Swapping side chains on a nanobody against a SiaC family protein

The target is a SiaC family regulatory phosphoprotein domain-containing protein from Desulfosporosinus: MERLFIKESKSTPLVDFDSDKGLLVLKGQSYPEDPFAFFKPIIEWVKEYLASNPKTVSLEFTLTYINTSSSKCIMMLLDILEESFDKGLTIDLKWFCNEENEYEQECAQEFQEDYTFPFEIVLV

The starting binder is a 115-residue nanobody: EVQLVESGGGLVQTGDSLRLSCAASGSITGINVEAWFRQAPGKQRELVARVKKDGTTHYADFAKVRFTISRDTAKQTVYLQMSSLRPEDTAVYYCAVYNPSGAYWGQGTQVTVSS

Predicted complex (target, then binder):
Amino acid sequence: MERLFIKESKSTPLVDFDSDKGLLVLKGQSYPEDPFAFFKPIIEWVKEYLASNPKTVSLEFTLTYINTSSSKCIMMLLDILEESFDKGLTIDLKWFCNEENEYEQECAQEFQEDYTFPFEIVLV
Amino acid sequence: EVQLVESGGGLVQTGDSLRLSCAASGSITGINVEAWFRQAPGKQRELVARVKKDGTTHYADFAKVRFTISRDTAKQTVYLQMSSLRPEDTAVYYCAVYNPSGAYWGQGTQVTVSS
Repeated sequence: MERLFIKESKSTPLVDFDSDKGLLVLKGQSYPEDPFAFFKPIIEWVKEYLASNPKTVSLEFTLTYINTSSSKCIMMLLDILEESFDKGLTIDLKWFCNEENEYEQECAQEFQEDYTFPFEIVLV
Repeated sequence: EVQLVESGGGLVQTGDSLRLSCAASGSITGINVEAWFRQAPGKQRELVARVKKDGTTHYADFAKVRFTISRDTAKQTVYLQMSSLRPEDTAVYYCAVYNPSGAYWGQGTQVTVSS
């Protein structure tokens, strides 16, 4: 399916979802004025991608700041992935955090505790 | 390296019960989730049940009534109690344990349910 690419802005992350590579990348900050409008096409893309029954999916998150409403949208995305993981999809998520940044690490840890697929916090 | 070892599988008849056990060969710290998956020949692996660190459980639809996941923290063992077994439950059953470093999988134990 077609690659989903959204360039980074001041308040929204880079989105680079590539079905040919099986690699889904989020990078930057997220505090859009309307987070559901921003994340809706992202979530819909992932639903369509998973309906094609990929064998493996890798995710790479580098999220320096996310507000509460963006966190809810990211949880919606990860919930959909967890449902496919439960049905046999091989998933790995690497969440990159600055080793000197406690906020980023605590944020990633809170997500990690909520999900049951392979989820690694990588300190950089 | 820590390994998970499943036991309790075997050949049973429709309507029988089995209890599967999964034990770690060493200590695994920071466990977030313990789970059972199964894979029948020619099918993809599917979740049977999982239990989270806080005790919250989730079951696949086929397992909700007939199967129970539990754990014994003192023994570092996770169990799957299966009742009212049916031929479609025939599969290799795998346990899995997840922590911040990743996932640990067992080698699987065969469960075969004859009619």

The target site combines helix residues (Glu82, Phe85, Asp86, Gln112, Glu113), loop residues (Thr116, Pro118) and a strand (Phe119, Glu120). The binder's framework residues Phe37, Arg45 and Leu47 sit around target residues 85 to 89, while all three CDR loops reach Thr116. Numbering runs sequentially along each chain, with no antibody scheme. All structures and binding effects here come from prediction, not measurement.

Round 1. The first binder swaps are Asn32Val, Pro100Asn and Ser101Thr. Asn32 in CDR1 grazes target Gln112, Pro100 in CDR3 rests against it, and Ser101 has no steady partner. For this binder, the set is predicted to hinder binding. No reliable bound arrangement emerges, so lost proline packing is only a possible cause. The starting design remains the current lead.

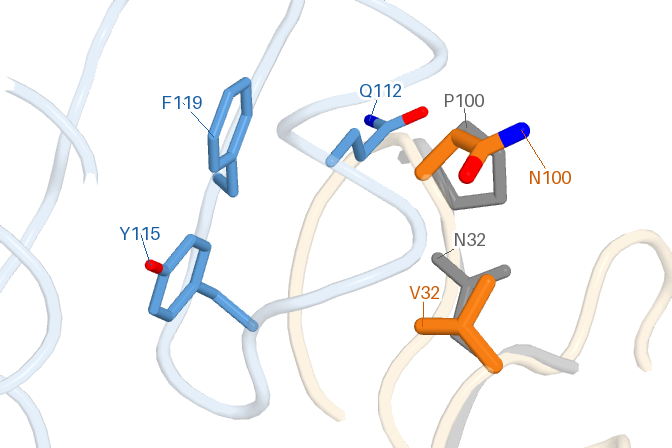
Pro100Asn and Asn32Val overlaid near target Gln112, Tyr115 and Phe119, with old side chains gray, new ones orange and target residues blue. These views use one predicted model apiece and draw its polar contacts as dashes; only those that persist from model to model count as bonds in the text.

Round 2. Next come Arg50Glu, Tyr98Asn and Pro100Ser. Arg50 in CDR2 forms salt bridges with target Glu82 and Asp86, Tyr98 in CDR3 covers target Thr116, Phe117 and Pro118, and Pro100 meets Gln112. Applied together, the swaps yield a looser predicted binder. Its placement is uncertain, but glutamate would plausibly repel the two acids.

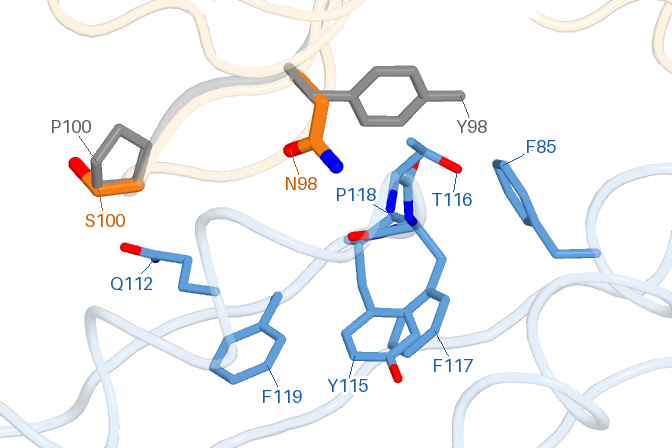
Tyr98Asn and Pro100Ser overlaid near target Gln112, Thr116 and Pro118.

Round 3. Asn32Asp, Arg50Asp and Pro100Ile replace the salt-bridging arginine and both neighbors of target Gln112. Bearing these, the binder is expected to bind less strongly. The model cannot place it with confidence; adding two carboxylates against an acidic site may be the trouble.

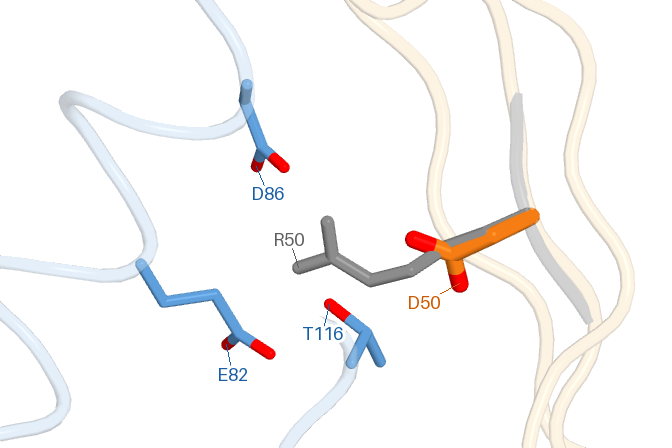
Arg50Asp overlaid near target Glu82, Asp86 and Thr116.

Round 4. Asn32Ile and His58Lys alter light contacts with target Gln112 and Asp86, respectively, while Tyr98Phe removes the hydroxyl from the ring over Thr116 to Pro118. The combination hinders modelled binding. With no dependable pose, contacts cannot explain why.

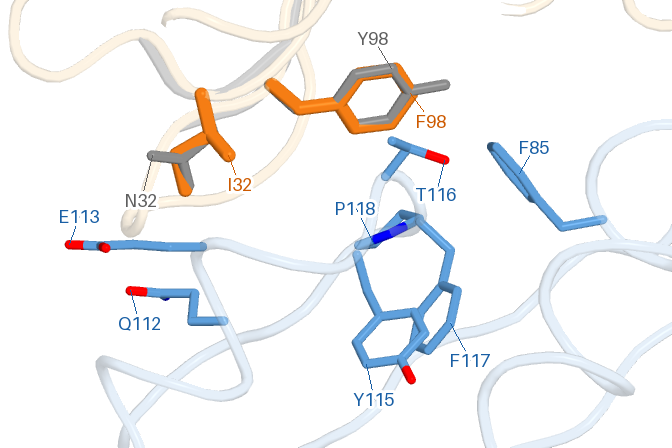
Tyr98Phe and Asn32Ile overlaid near target Gln112, Thr116 and Pro118.

Round 5. Arg50Leu and Tyr98Met put nonpolar chains in place of the arginine at the target's acids and the ring at its Pro118. They yield a looser binder in the prediction. The geometry is unresolved, though leucine's inability to form salt bridges probably contributes.

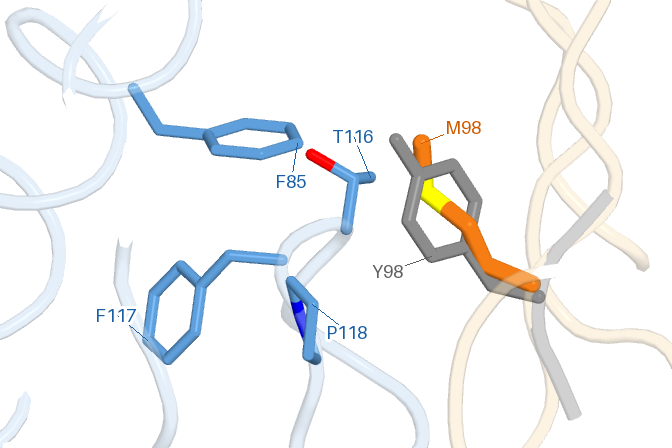
Tyr98Met overlaid near target Phe85, Thr116, Phe117 and Pro118.

Round 6. The swaps are Lys52Asn and Pro100Val. Lys52 in CDR2 hydrogen bonds to the backbone of target Asp114, and Pro100 leans on Gln112. With both changed, the binder is computed to bind less strongly. No clear pose results, but asparagine may be too short to reach that backbone.

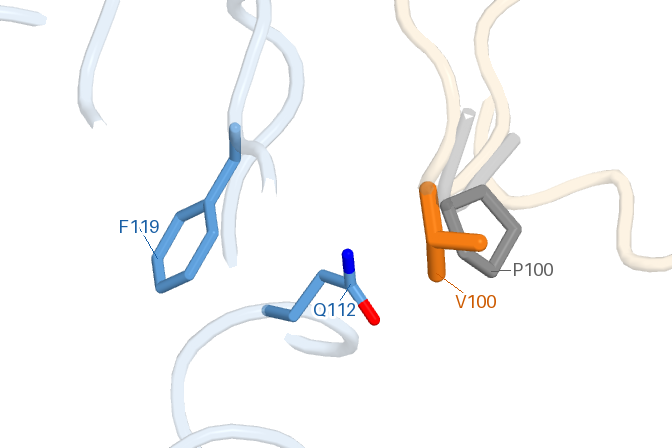
Pro100Val overlaid near target Gln112 and Phe119.

Round 7. Arg50Lys, Lys52Arg and Pro100Thr change the partners of the target's acid pair, Asp114 and Gln112 while preserving charge. They are predicted to hinder binding. The complex is again poorly defined. Side-chain shape may matter beyond charge, or the proline swap may be responsible.

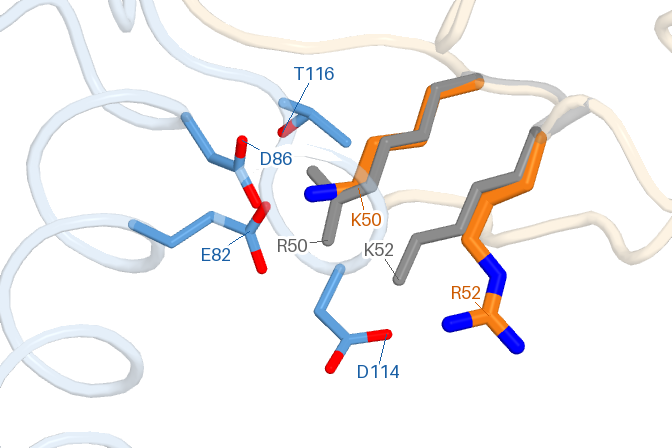
Arg50Lys and Lys52Arg overlaid near target Glu82, Asp86 and Asp114.

Round 8. Arg50His and Pro100Trp, facing the target's acids and Gln112, join Ala103Ile, where alanine brushes target Pro118. The expected result is a looser binder. It has no trustworthy placement, and histidine, shorter and mostly neutral, is probably a poor substitute for arginine.

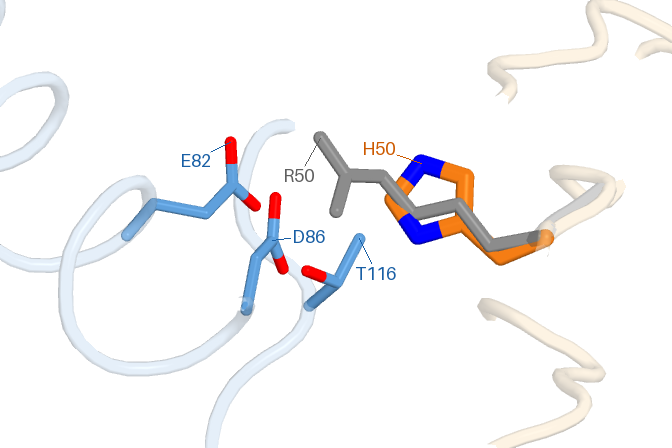
Arg50His overlaid near target Glu82, Asp86 and Thr116.

Round 9. Arg50Ile, Tyr98Trp and Pro100Tyr replace the salt-bridging residue and enlarge those on target Pro118 and Gln112. So modified, the binder is predicted to bind less strongly. Lost charge and crowding are both plausible, with no firm pose to distinguish them.

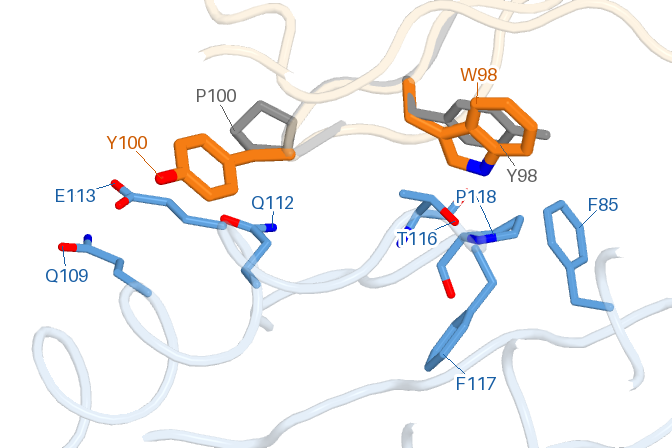
Tyr98Trp and Pro100Tyr overlaid near target Phe85, Gln112 and Pro118.

Round 10. Lys52Phe, His58Phe and Ala103Val change the hydrogen bond donor to target Asp114 and the faint contacts with Asp86 and Pro118. Together they hinder computed binding. The bound position is unclear, but phenylalanine cannot supply lysine's hydrogen bond, which may matter.

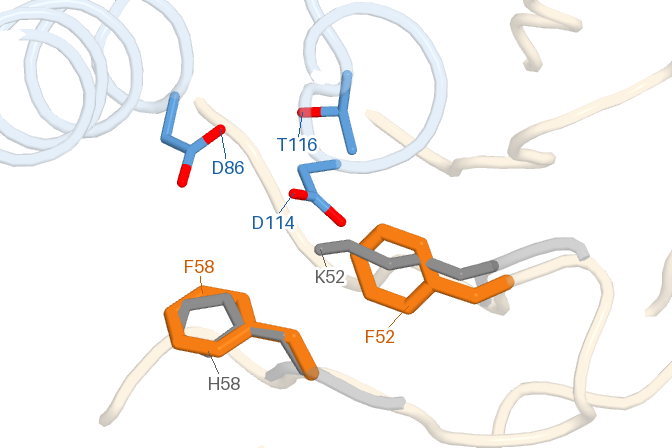
Lys52Phe and His58Phe overlaid near target Asp86, Asp114 and Thr116.

Round 11. Still on the starting design, Asn32Val and Tyr98Ile replace the amide beside target Gln112 and the ring over Thr116 to Pro118. The pair yields a far tighter predicted binder, which becomes the current lead. Ile98 nestles against target Phe85 and Pro118, while Val32 has no steady contact. Binder Pro100 gains a backbone-to-backbone hydrogen bond with target Phe119 and packs against Glu120, and binder Lys52 bonds to the backbone of Glu113. Framework Phe37 and Arg45 let go of target Phe85, and Arg45 stops packing against Gly88. The smaller residue at 98 may let CDR3 settle against the strand, though neither swap is tested alone.

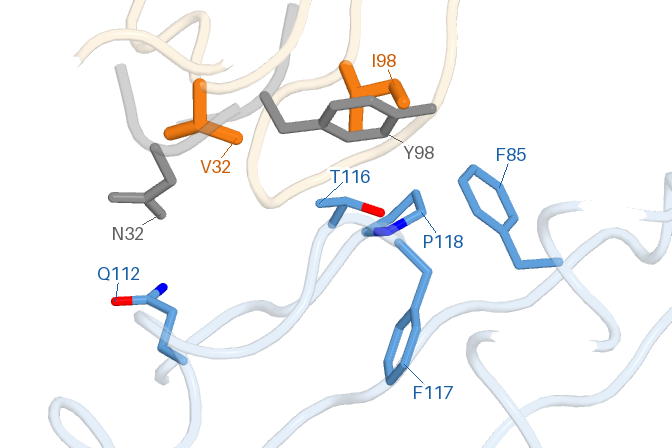
Tyr98Ile and Asn32Val with target Phe85, Gln112, Thr116 and Pro118.

Round 12. Arg50Tyr, Ile98Val and Ser101Gly alter the salt bridges, the packing against target Phe85 and Pro118, and a slight touch on Pro118. Carrying these, the binder is expected to bind far less strongly. No convincing pose remains. Lost charge pairing, reduced packing and a floppier loop could each contribute.

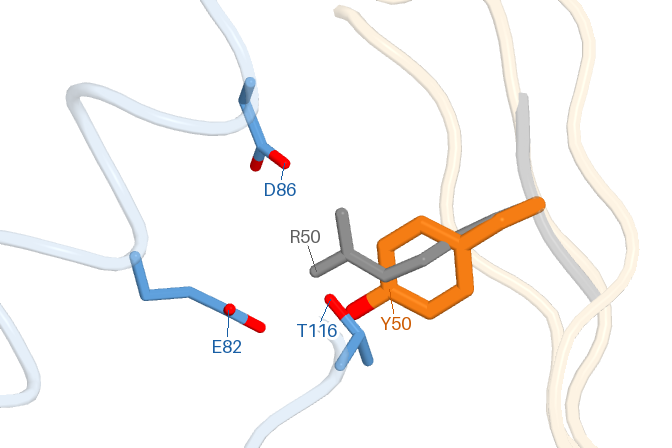
Arg50Tyr overlaid near target Glu82, Asp86 and Thr116.

Round 13. This round tries Val33Asp, Pro100Val and Gly102Val. Val33 contacts target Thr116, Pro100 lies along Phe119 and Glu120, and Gly102 skims Pro118. The swaps greatly hinder predicted binding. The new contacts are uncertain, but a charge at a packing position or an altered CDR3 shape could be the cause.

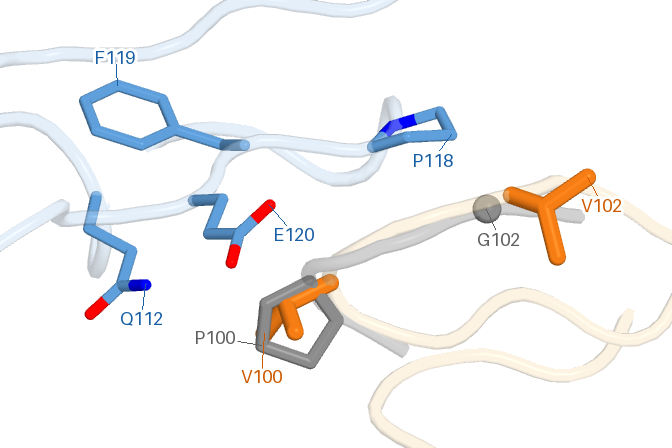
Pro100Val and Gly102Val with target Pro118, Phe119 and Glu120.

Round 14. Asn99Thr, Ser101Thr and Ala103Val change three CDR3 residues that only graze target Pro118, with Asn99 also near Phe119. They yield a tighter modelled binder, now the current lead. Val103 packs against target Phe85 and Pro118, Thr101 meets Glu120, and Thr99 stays peripheral. Modest added bulk seems to turn near misses into contacts. Ala103Val and Ser101Thr each appear in earlier losing sets, so those losses say little about them individually.

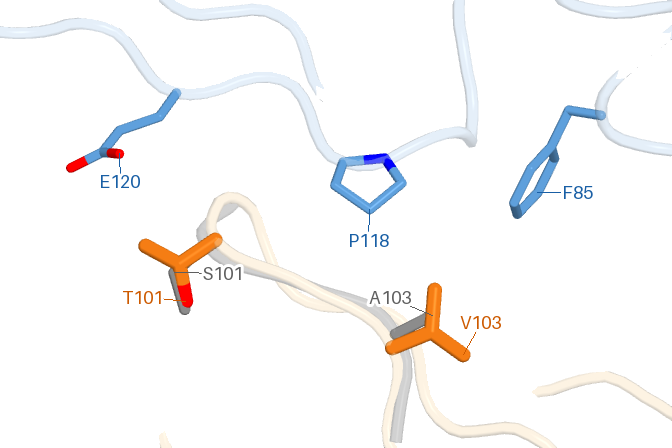
Ala103Val and Ser101Thr with target Phe85, Pro118 and Glu120.

Round 15. The swaps are Ile31Leu, Val33Ala and Pro100Asn. Ile31 has no steady partner, Val33 touches target Thr116, and Pro100 now makes backbone hydrogen bonds with Phe119 and Glu120 while packing against the latter. With these swaps, the binder is predicted to bind more strongly and becomes the current lead. Asn100 keeps both backbone bonds and adds a side-chain bond to the backbone of target Phe119, a plausible source of the gain. Leu31 and Ala33 make no lasting contact, binder Val32 takes over at target Thr116, and Ile98 loses Pro118.

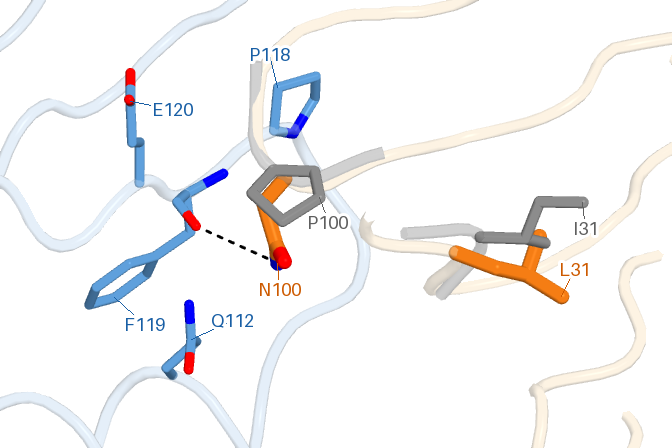
Pro100Asn and Ile31Leu with target Gln112, Phe119 and Glu120.

Round 16. Arg50Asn, Ile98Asp and Val103Ile replace the salt-bridging arginine and both residues on target Phe85. They severely hinder computed binding. The binder adopts a different pose, with Asp98 hydrogen bonding to target Asn67 and Thr68, Asn50 brushing target Tyr103, and binder Ile103 grazing Tyr31, Tyr65 and Asn67. Removing the salt bridges and putting a charge beside Phe85 probably makes the original site unfavorable.

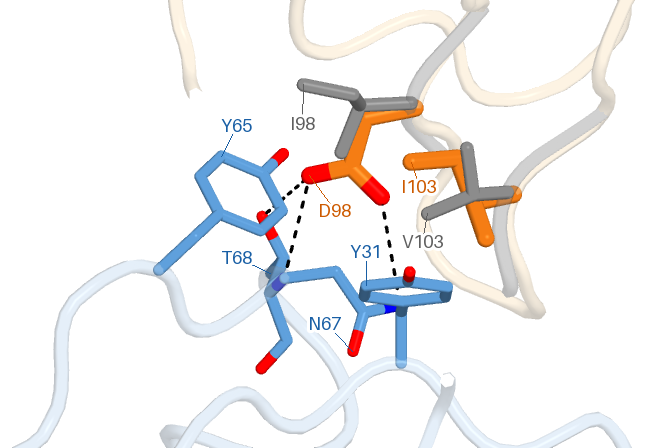
Ile98Asp and Val103Ile with target Tyr31, Tyr65, Asn67 and Thr68, the earlier binder superimposed.

Round 17. Val32Ile, Ile98Leu and Gly102Glu change residues that touch target Thr116, Phe85 and, faintly, Pro118. They yield a looser predicted binder. Ile32 keeps Thr116, Leu98 reaches both Phe85 and Thr116, Glu102 stays marginal, and binder Phe37 regains Phe85. These contacts do not explain the loss; giving up glycine's flexibility or adding negative charge might.

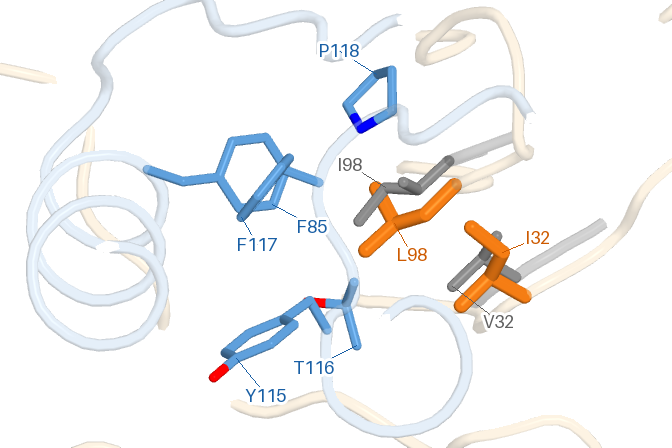
Ile98Leu and Val32Ile with target Phe85, Thr116 and Pro118.

Round 18. Thr99Asp and Gly102Val alter light contacts with target Pro118, and Asn100Phe replaces the amide bonded to the backbone of Phe119. Bearing them, the binder is expected to bind less strongly, so the current lead stays. Phe100 keeps the backbone pairing and packs against target Gln112 but lacks the side-chain hydrogen bond. That may contribute, as may loop strain from Asp99 or Val102, which still only skim Pro118.

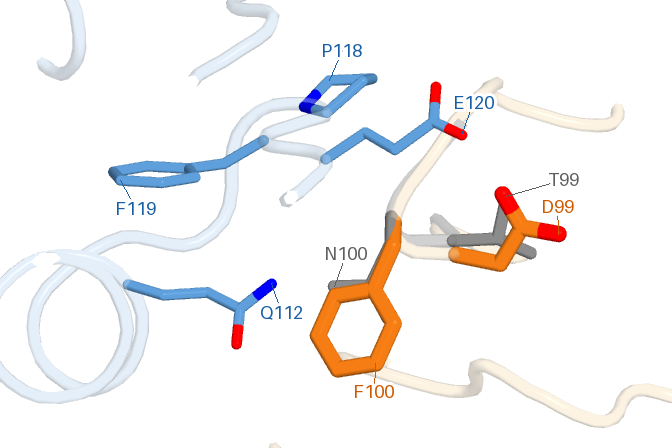
Asn100Phe and Thr99Asp with target Gln112, Pro118, Phe119 and Glu120.

The best design overall comes from round 15 and carries Ile31Leu, Asn32Val, Val33Ala, Tyr98Ile, Asn99Thr, Pro100Asn, Ser101Thr and Ala103Val. It is predicted to bind far better than the start, with a confidently modelled interface. Its sequence is: EVQLVESGGGLVQTGDSLRLSCAASGSITGLVAEAWFRQAPGKQRELVARVKKDGTTHYADFAKVRFTISRDTAKQTVYLQMSSLRPEDTAVYYCAVITNTGVYWGQGTQVTVSS

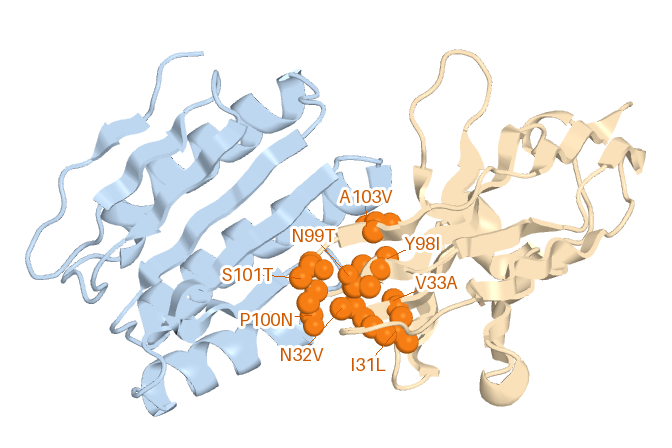
The final complex, with the target pale blue, the binder pale orange and side chains that differ from the start as orange spheres.

For this target, the predictions favor a CDR3 that covers Phe85 and Pro118 with branched aliphatic side chains, here Ile98 and Val103, and pairs its backbone with Phe119 and Glu120. Binder Asn100 adds a hydrogen bond along that strand, and Thr101 adds packing. Elsewhere they favor Arg50 against target Glu82 and Asp86, Lys52 reaching the backbone of Glu113, and a small nonpolar residue such as Val32 on Thr116. Framework Phe37 and Leu47 hold target Asp86.

The predictions argue against replacing Arg50 or Lys52, adding acidic residues to this face, using an aromatic ring at 98, or giving up Gly102, although all of that evidence comes from combined swaps. Context matters too: all three swaps that lose in round 1 appear in the best design, where their neighbors, including position 98, have changed.